# Substitutions in a nanobody designed against HigA

The target is the killer suppression protein HigA from Alteromonas mediterranea, or possibly one domain of it. The binder is a 114-residue nanobody, numbered sequentially along its chain rather than by an antibody convention. All structures and outcomes here are computed predictions, plausible but untested by experiment.

Target sequence: MNIQFISSELRELCNSKVNLENRFDTKTASILGRRLTQLAAAESLNEFSPEGSAPMKCSCDRNYSNLFKVPVGRDLNLTFTCDLTLASNDPNDWEKITSIKIEKIGSAKA

Starting nanobody: QVQLQESGGGLVQAGGSLRLSCAASGSISSVKAMGWYRQAPGKQREFVAISLFGNTKYAGSVKGRFTISRDNAKNTVYLQMNSLEPEDTAVYYCNVYLFATQYWGQGTQVTVSA

Predicted complex (target, then binder):
């Protein structure tokens, strides 16, 4: 998929092993790097649907159908959006989502 | 800072075989995803094959005919293309994923004549 970032600062953080390890512990940085690579290498978001074949699962926000997250270990989520014209809470429509924007890395409880 | 060098393209008759190579250099110790895409004239670039964290995936149109492999010591990915058809004619691009960033080679021409 095409991967965009909400800011150049987030893009630089997410694309540097050293920066990720400095910001997070080594284990968390490794998992986050794996999540970013899995998203970038997929053809569409459908691969990560609840019924998809991939082991990594993506969830859609209950209130915003263009807002998605994947777990990064137990404590963090990687949060991203798609174009509003492609927004859908029906995972069958995620085949059309081939470009996403990374919004943040945040606590899974907040 | 990843450089990609592709080789192995050329002209082959239908039913023939070619082996493409792509060597990655630079800051390559973190590369876990290397693959192949292709672009035929007048078409969009399409997925062919990827080696992703030790697992392989193929486009449906090439499954069973093409085999991707990787030499980790050389950071080189290969595409063995068997039973080539005229529809496989394209520029073949090697790519690597370093986290969310993609790096692309310049491409190698594969032409399959009837």
């Amino acid at each position: 998929m095409n991967i965009q970032f909400i800011s150049s600062e987030l893009r630089e953080l997410c694309n540097s092993k050293v920066n990720l390890e400095n910001r997070f512990d080594t284990k968390t940085a490794s998992i986050l790097g794996r999540r970013l690579t899995q998203l970038a290498a997929a053809e569409s978001l459908n691969e990560f649907s609840p019924e998809g074949s991939a082991p990594m699962k993506c969830s859609c926000d209950r209130n915003y159908s263009n807002l998605f997250k994947v777990p990064v270990g137990r404590d963090l989520n990687l949060t991203f959006t798609c174009d509003l014209t492609l927004a859908s809470n029906d995972p069958n429509d995620w085949e059309k989502i081939t470009s996403i924007k990374i919004e943040k890395i945040g606590s899974a409880k907040a | 800072q990843v450089q990609l060098q592709e080789s192995g393209g050329g002209l082959v008759q239908a039913g023939g075989s070619l082996r493409l190579s792509c060597a990655a250099s630079g800051s390559i110790s973190s590369v876990k995803a290397m693959g192949w895409y292709r672009q035929a004239p007048g078409k969009q670039r399409e997925f062919v094959a990827i080696s992703l964290f030790g697992n392989t995936k193929y486009a449906g149109s090439v499954k069973g005919r093409f085999t991707i492999s990787r030499d980790n010591a050389k950071n080189t990915v290969y595409l063995q293309m068997n039973s080539l058809e005229p529809e496989d004619t394209a520029v073949y691009y090697c790519n690597v994923y370093l986290f969310a960033t993609q790096y692309w080679g310049q491409g190698t021409q594969v032409t399959v004549s009837a």

The site on HigA is mostly helical, taking in residues from C14 to L20 and from S30 to A41, along with the strand residues I3 and F5 and the acidic E43 and E47. The starting nanobody meets it mainly through its CDR2 and CDR3 loops. Each variant is made from, and compared with, the working design, the best one up to that point.

## L52P and Q102M

What happens with proline at CDR2 position 52 and methionine at CDR3 position 102?

Computed binding goes down sharply. Binder L52 had rested on target A41, while Q102 only grazed target M1 and A40, and the variant cannot be placed reliably. Proline may distort the CDR2 backbone, though the two substitutions are not tested separately.

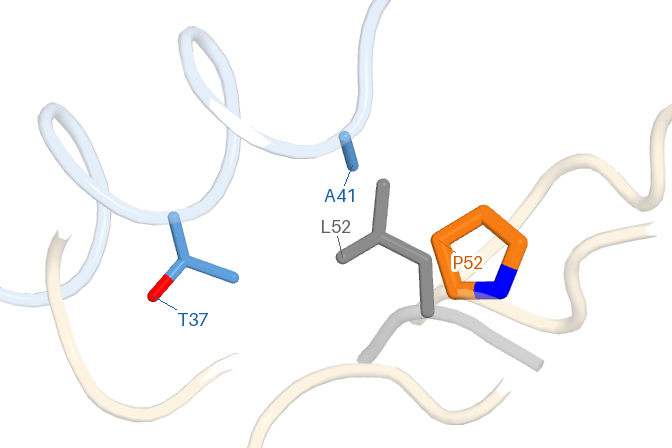
L52P is shown near target T37 and A41, with the old side chain gray, the new one orange and target residues blue. Each close-up shows one of several predicted models, with close polar atoms joined by dashes; the text goes by what most predictions agree on, which may be fewer bonds.

## A100K

How does lysine fare in place of A100 in CDR3?

It is expected to reduce affinity greatly. The alanine sits against target I3, F5 and L36, with a backbone hydrogen bond to N15. No dependable binding mode emerges with lysine, probably because a long, charged side chain suits this close hydrophobic patch poorly.

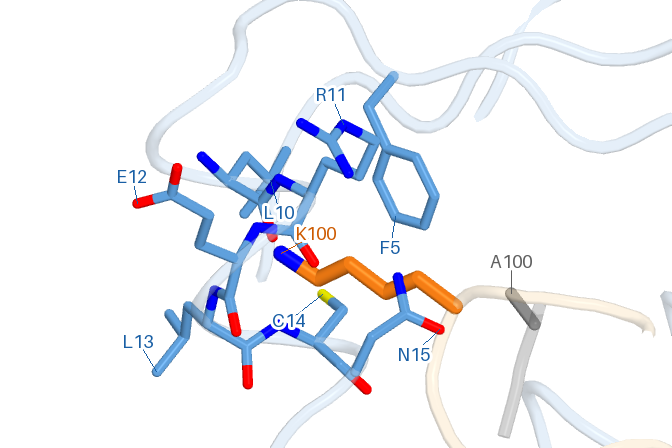
A100K is laid onto the earlier design's pose, beside target F5 and L10 through N15.

## L52A and F99V

What if L52 shrinks to alanine and F99 to valine?

Computed binding falls steeply. Binder L52 had covered target A41, and the F99 ring had spanned target N15, S16, K17 and G33. The variant's position on HigA is uncertain. Lost packing is a reasonable explanation, but either substitution could be responsible.

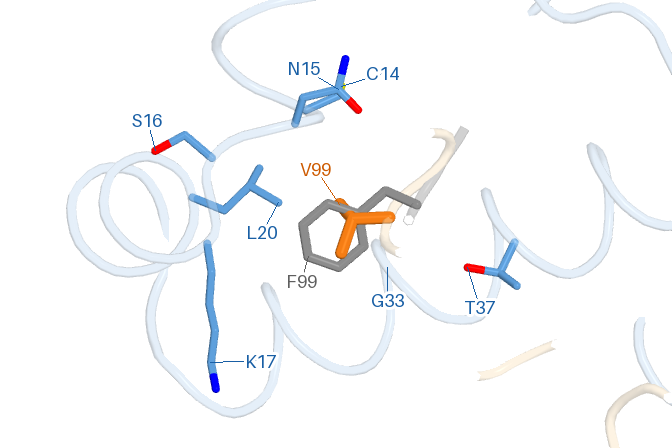
F99V is shown with target residues including N15, K17, G33 and T37.

## F53E and A100S

What do two polar substitutions, F53E and A100S, bring?

Together they are expected to reduce affinity. In CDR2, E53 trades the ring's packing on target R34 and T37 for a salt bridge to R34. Binder S100 adds a hydrogen bond to target N15 but loses F5 and L36. Elsewhere, binder L52 moves from target A41 to T37 and Q38, and binder T101 loses its backbone bond to N15. The new polar contacts apparently do not repay the lost nonpolar ones.

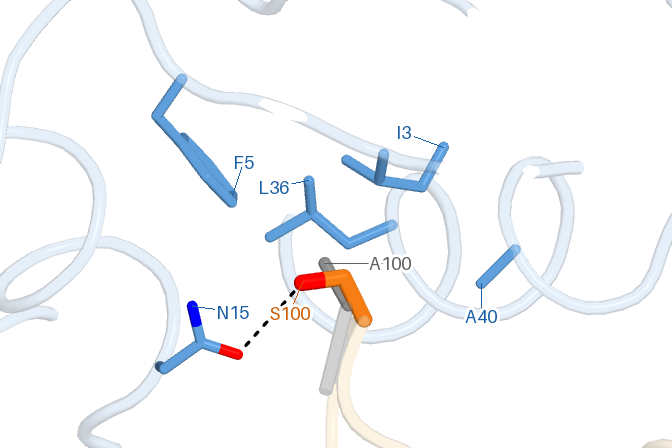
A100S is shown with target I3, F5, N15, L36 and A40.

## I50Y and L98H

How does the design respond to I50Y in CDR2 with L98H in CDR3?

A large drop in computed binding follows. Binder I50 only brushed target A41, as L98 did target N15, yet the variant has no trustworthy pose. Such light contacts do not explain a loss this big.

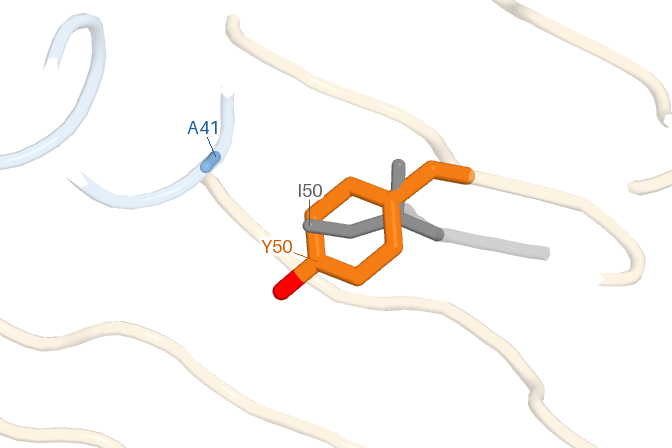
I50Y is shown beside target A41.

## F99Y and T101L

What comes of pairing F99Y with T101L in CDR3?

The pair is expected to enhance affinity, and both enter the working design. Binder Y99 keeps the phenylalanine's contacts, including the backbone hydrogen bond to target T37. Binder L101 retains its backbone bond to target N15 and replaces threonine's other hydrogen bond with packing against that residue. Covering N15 may be worth more than an additional bond to it.

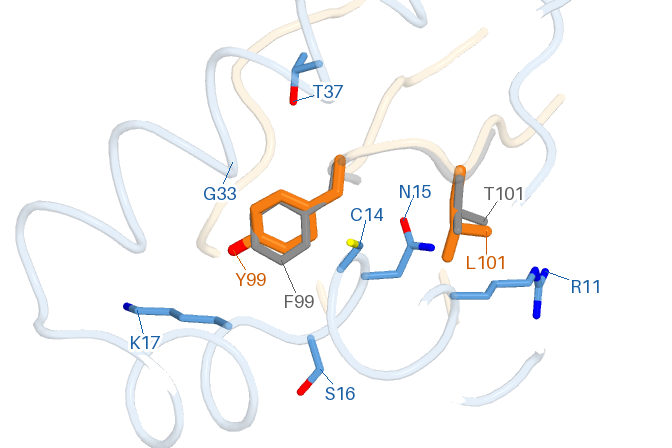
F99Y and T101L are shown with target residues including R11, N15, K17 and T37.

## K57R

Does it matter whether CDR2 position 57 holds lysine or arginine?

Computed binding is essentially unchanged, so K57 stays. Both form a salt bridge with target E47. Arginine adds a hydrogen bond to the backbone of target A41 without evident benefit, suggesting that either positive side chain serves.

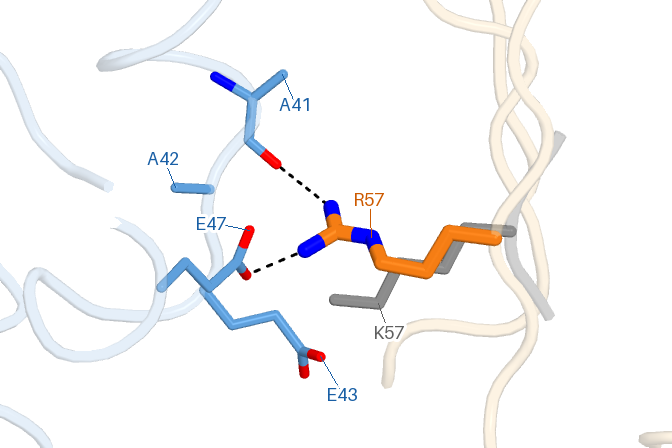
K57R is shown with target A41, A42, E43 and E47.

## Y99F

What if binder Y99 returns to phenylalanine while L101 remains?

Predicted affinity holds steady, and Y99 is kept. Both rings lie against target N15, K17 and G33, with phenylalanine touching L20 instead of S16. The hydroxyl seems dispensable, which points to T101L as the source of the earlier gain.

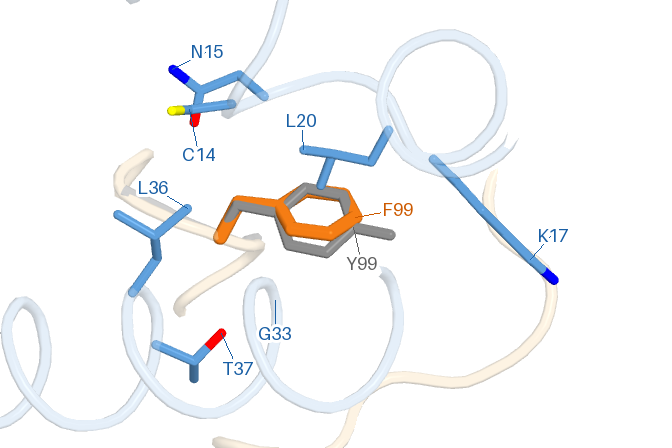
Y99F is shown with target residues including N15, K17, L20 and G33.

## L101S

How does serine compare with leucine at binder position 101?

Computed binding goes down. Serine hydrogen-bonds to target N15 but gives up leucine's packing and backbone bond there. With both serine and threonine trailing leucine, this position appears to prefer nonpolar bulk to a small hydroxyl side chain.

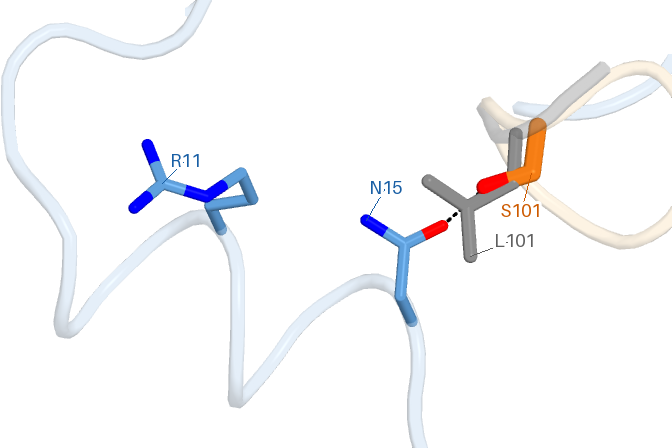
L101S is shown with target R11 and N15.

## K32I

What does isoleucine do in place of K32 in CDR1?

Computed binding goes up, and K32I joins the working design. The lysine had no lasting target contact, and isoleucine only skims target T37. Its neighbor V31, however, now lies against target G33 and R34 and makes a backbone hydrogen bond to T37. In exchange, binder F47, L52 and Y99 lose contact with target E43, A41 and S16, respectively. The benefit looks indirect, perhaps from CDR1 settling closer to the helix.

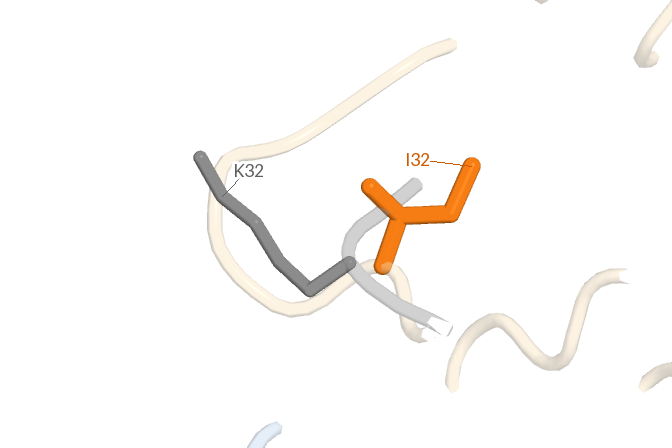
K32I is shown with no target residue near enough to draw.

## V31L and L52I

What is the effect of the conservative substitutions V31L and L52I?

Computed binding stays about level, and neither is adopted. Binder L31 reproduces valine's packing and its backbone bond to target T37. Binder I52 keeps the contact that leucine now makes with target Q38 and adds T37, while Y99 loses target C14. Similar aliphatic side chains seem tolerated at both positions.

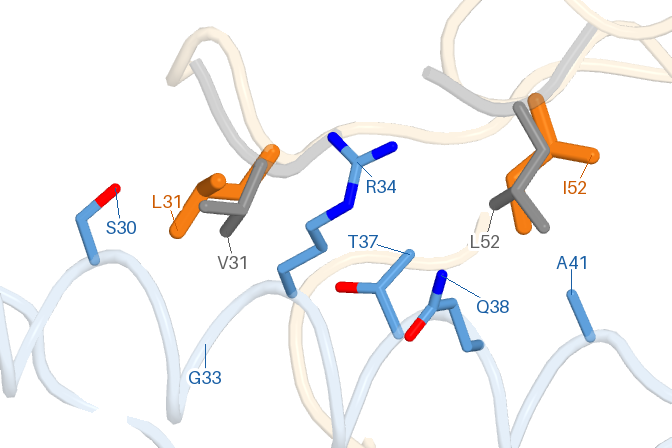
V31L and L52I are shown with target residues including G33, R34, T37 and Q38.

## L52F and N55Q

What follows from L52F and N55Q, both in CDR2?

They are expected to reduce affinity substantially. Binder F52 still meets target Q38, and position 55 stays peripheral, grazing target R34 instead of P55. In CDR1, though, V31 loses its packing and its backbone bond to target T37. New contacts from binder I32 to target G33 and T37, and from binder Y97 to T37, apparently fail to compensate.

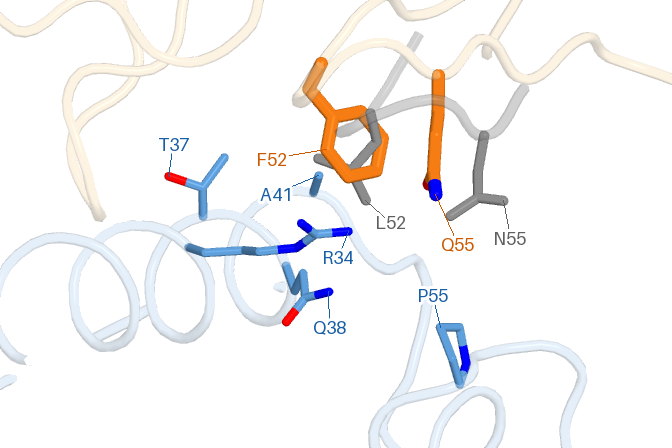
L52F and N55Q are shown with target R34, T37, Q38, A41 and P55.

## A33L

What happens when binder A33 in CDR1 becomes leucine?

Computed binding drops heavily. The alanine makes only glancing contact with target T37, and no reliable complex is predicted with leucine. There may simply be no room for a larger side chain.

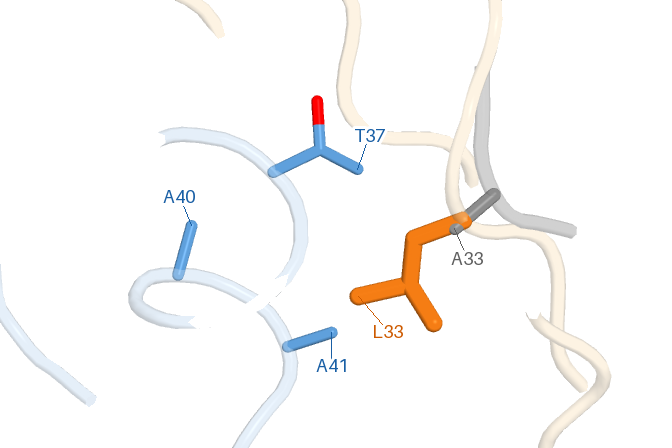
A33L is laid onto the earlier design's pose, near target T37, A40 and A41.

## I50F

How does phenylalanine fare at binder position 50?

I50F is expected to reduce affinity. Old and new side chains alike scarcely reach target A41, so the contacts offer no explanation. Alongside the earlier variant containing I50Y, it hints that a ring fits this part of CDR2 poorly.

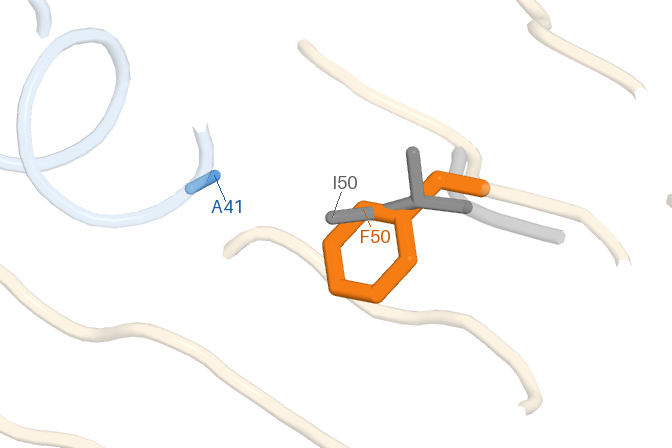
I50F is shown beside target A41.

## L52F and Y97F

What if L52F is combined with Y97F in CDR3?

Computed binding goes far down. Binder F97 preserves tyrosine's packing on target A40 and A41, but F52 hardly reaches target Q38. Binder V31 again loses its contacts as I32 moves onto target G33 and T37. Both variants containing L52F share this shift, which suggests that the ring displaces CDR1, although L52F is never tested alone.

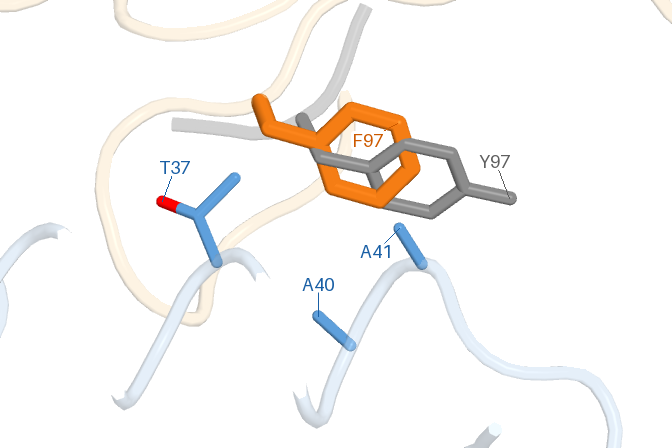
Y97F is shown with target T37, A40 and A41.

## Y99W

What does tryptophan do in place of binder Y99?

It is expected to reduce affinity severely. In the working design, tyrosine nestles among target C14, N15, K17, L20, G33 and L36, with its backbone bonded to T37. The variant finds no convincing pose, plausibly because the double ring is too large for that pocket.

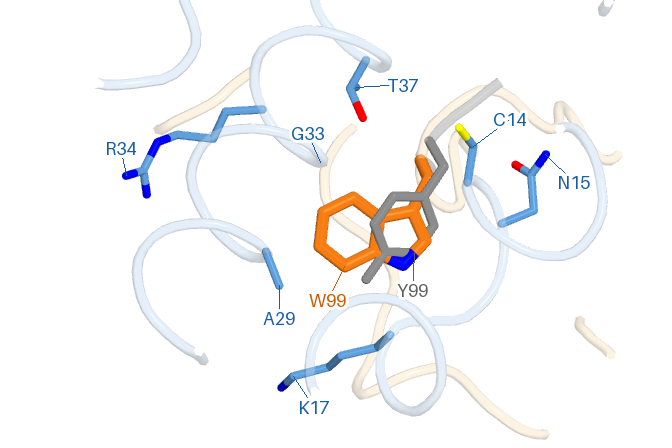
Y99W is shown with target residues including C14, N15, K17 and G33.

## L98Y

How does the design respond to L98Y in CDR3?

Computed binding declines. Leucine lightly touches target N15 and T37, and tyrosine adds only a faint contact with K17. Next door, binder Y99 loses target C14, so the added bulk may disturb how that ring sits, though the same loss was harmless with V31L and L52I.

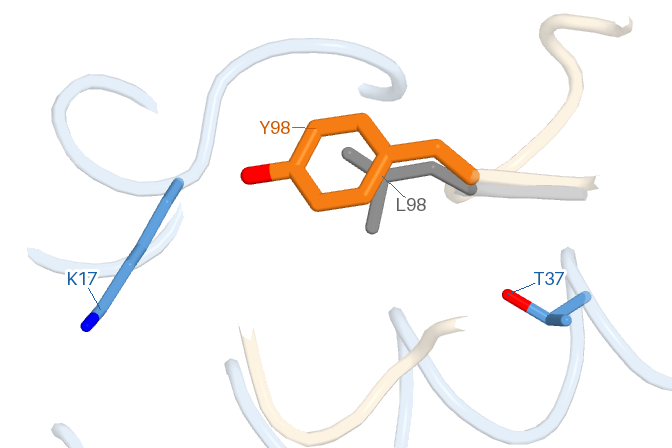
L98Y is shown with target K17 and T37.

## V31H and Y99T

What results from V31H in CDR1 together with Y99T in CDR3?

A large reduction in affinity is expected. Binder H31 gains a hydrogen bond to target S30 and keeps R34, but loses G33 and the backbone bond to T37. Binder T99 hydrogen-bonds to target N15 but no longer reaches C14, K17, L20 or G33. Neither substitution is isolated, but new polar bonds again seem a poor exchange for packing.

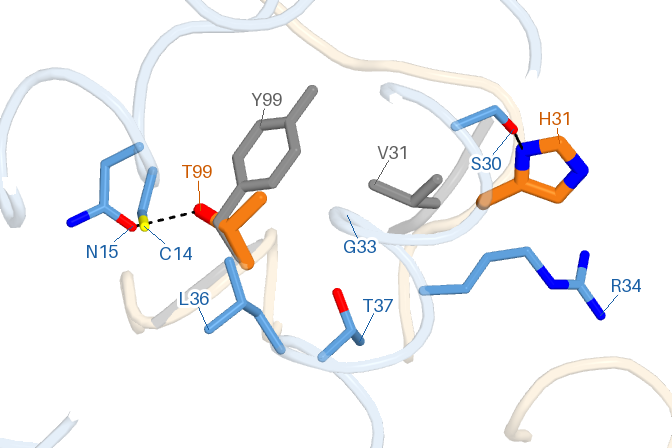
V31H and Y99T are shown with target residues including N15, S30, R34 and T37.

## What HigA wants from a binder

The best design overall carries K32I, F99Y and T101L. Its computed binding is far above that of the starting nanobody, and its interface is predicted with confidence.

Final nanobody: QVQLQESGGGLVQAGGSLRLSCAASGSISSVIAMGWYRQAPGKQREFVAISLFGNTKYAGSVKGRFTISRDNAKNTVYLQMNSLEPEDTAVYYCNVYLYALQYWGQGTQVTVSA

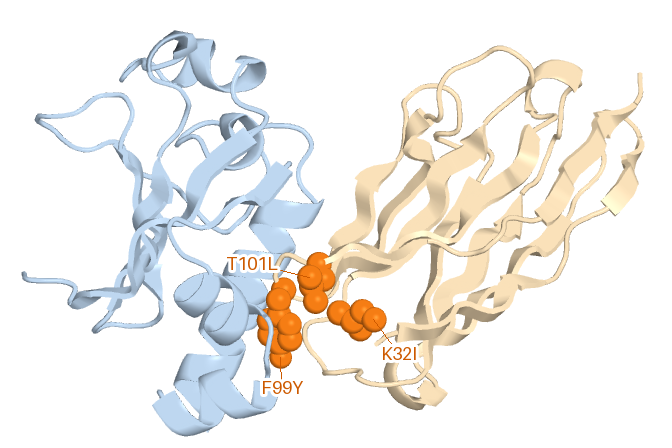
The final complex is shown with the target pale blue, the binder pale orange and the side chains changed by K32I, F99Y and T101L as orange spheres.

The predictions favor a closely packed interface, anchored by hydrogen bonds from the binder's backbone to target N15 and T37. In CDR3, they favor phenylalanine or tyrosine at 99, a small alanine at 100 against target I3 and F5, and leucine at 101 over target N15, with Y97 covering target A40 and A41.

In CDR1, they favor valine or leucine at 31 against target G33 and R34, supported by isoleucine at 32 and alanine at 33. In CDR2, the preferred designs have leucine or isoleucine at 52 on target Q38, F53 across target R34, T37 and Q38, and a positive charge at 57 facing target E47.

The predictions weigh against lysine at binder position 100, tryptophan at 99, leucine at 33, and rings at 50, 98 and probably 52. They also disfavor variants that give up nonpolar packing to gain a side-chain hydrogen bond or salt bridge.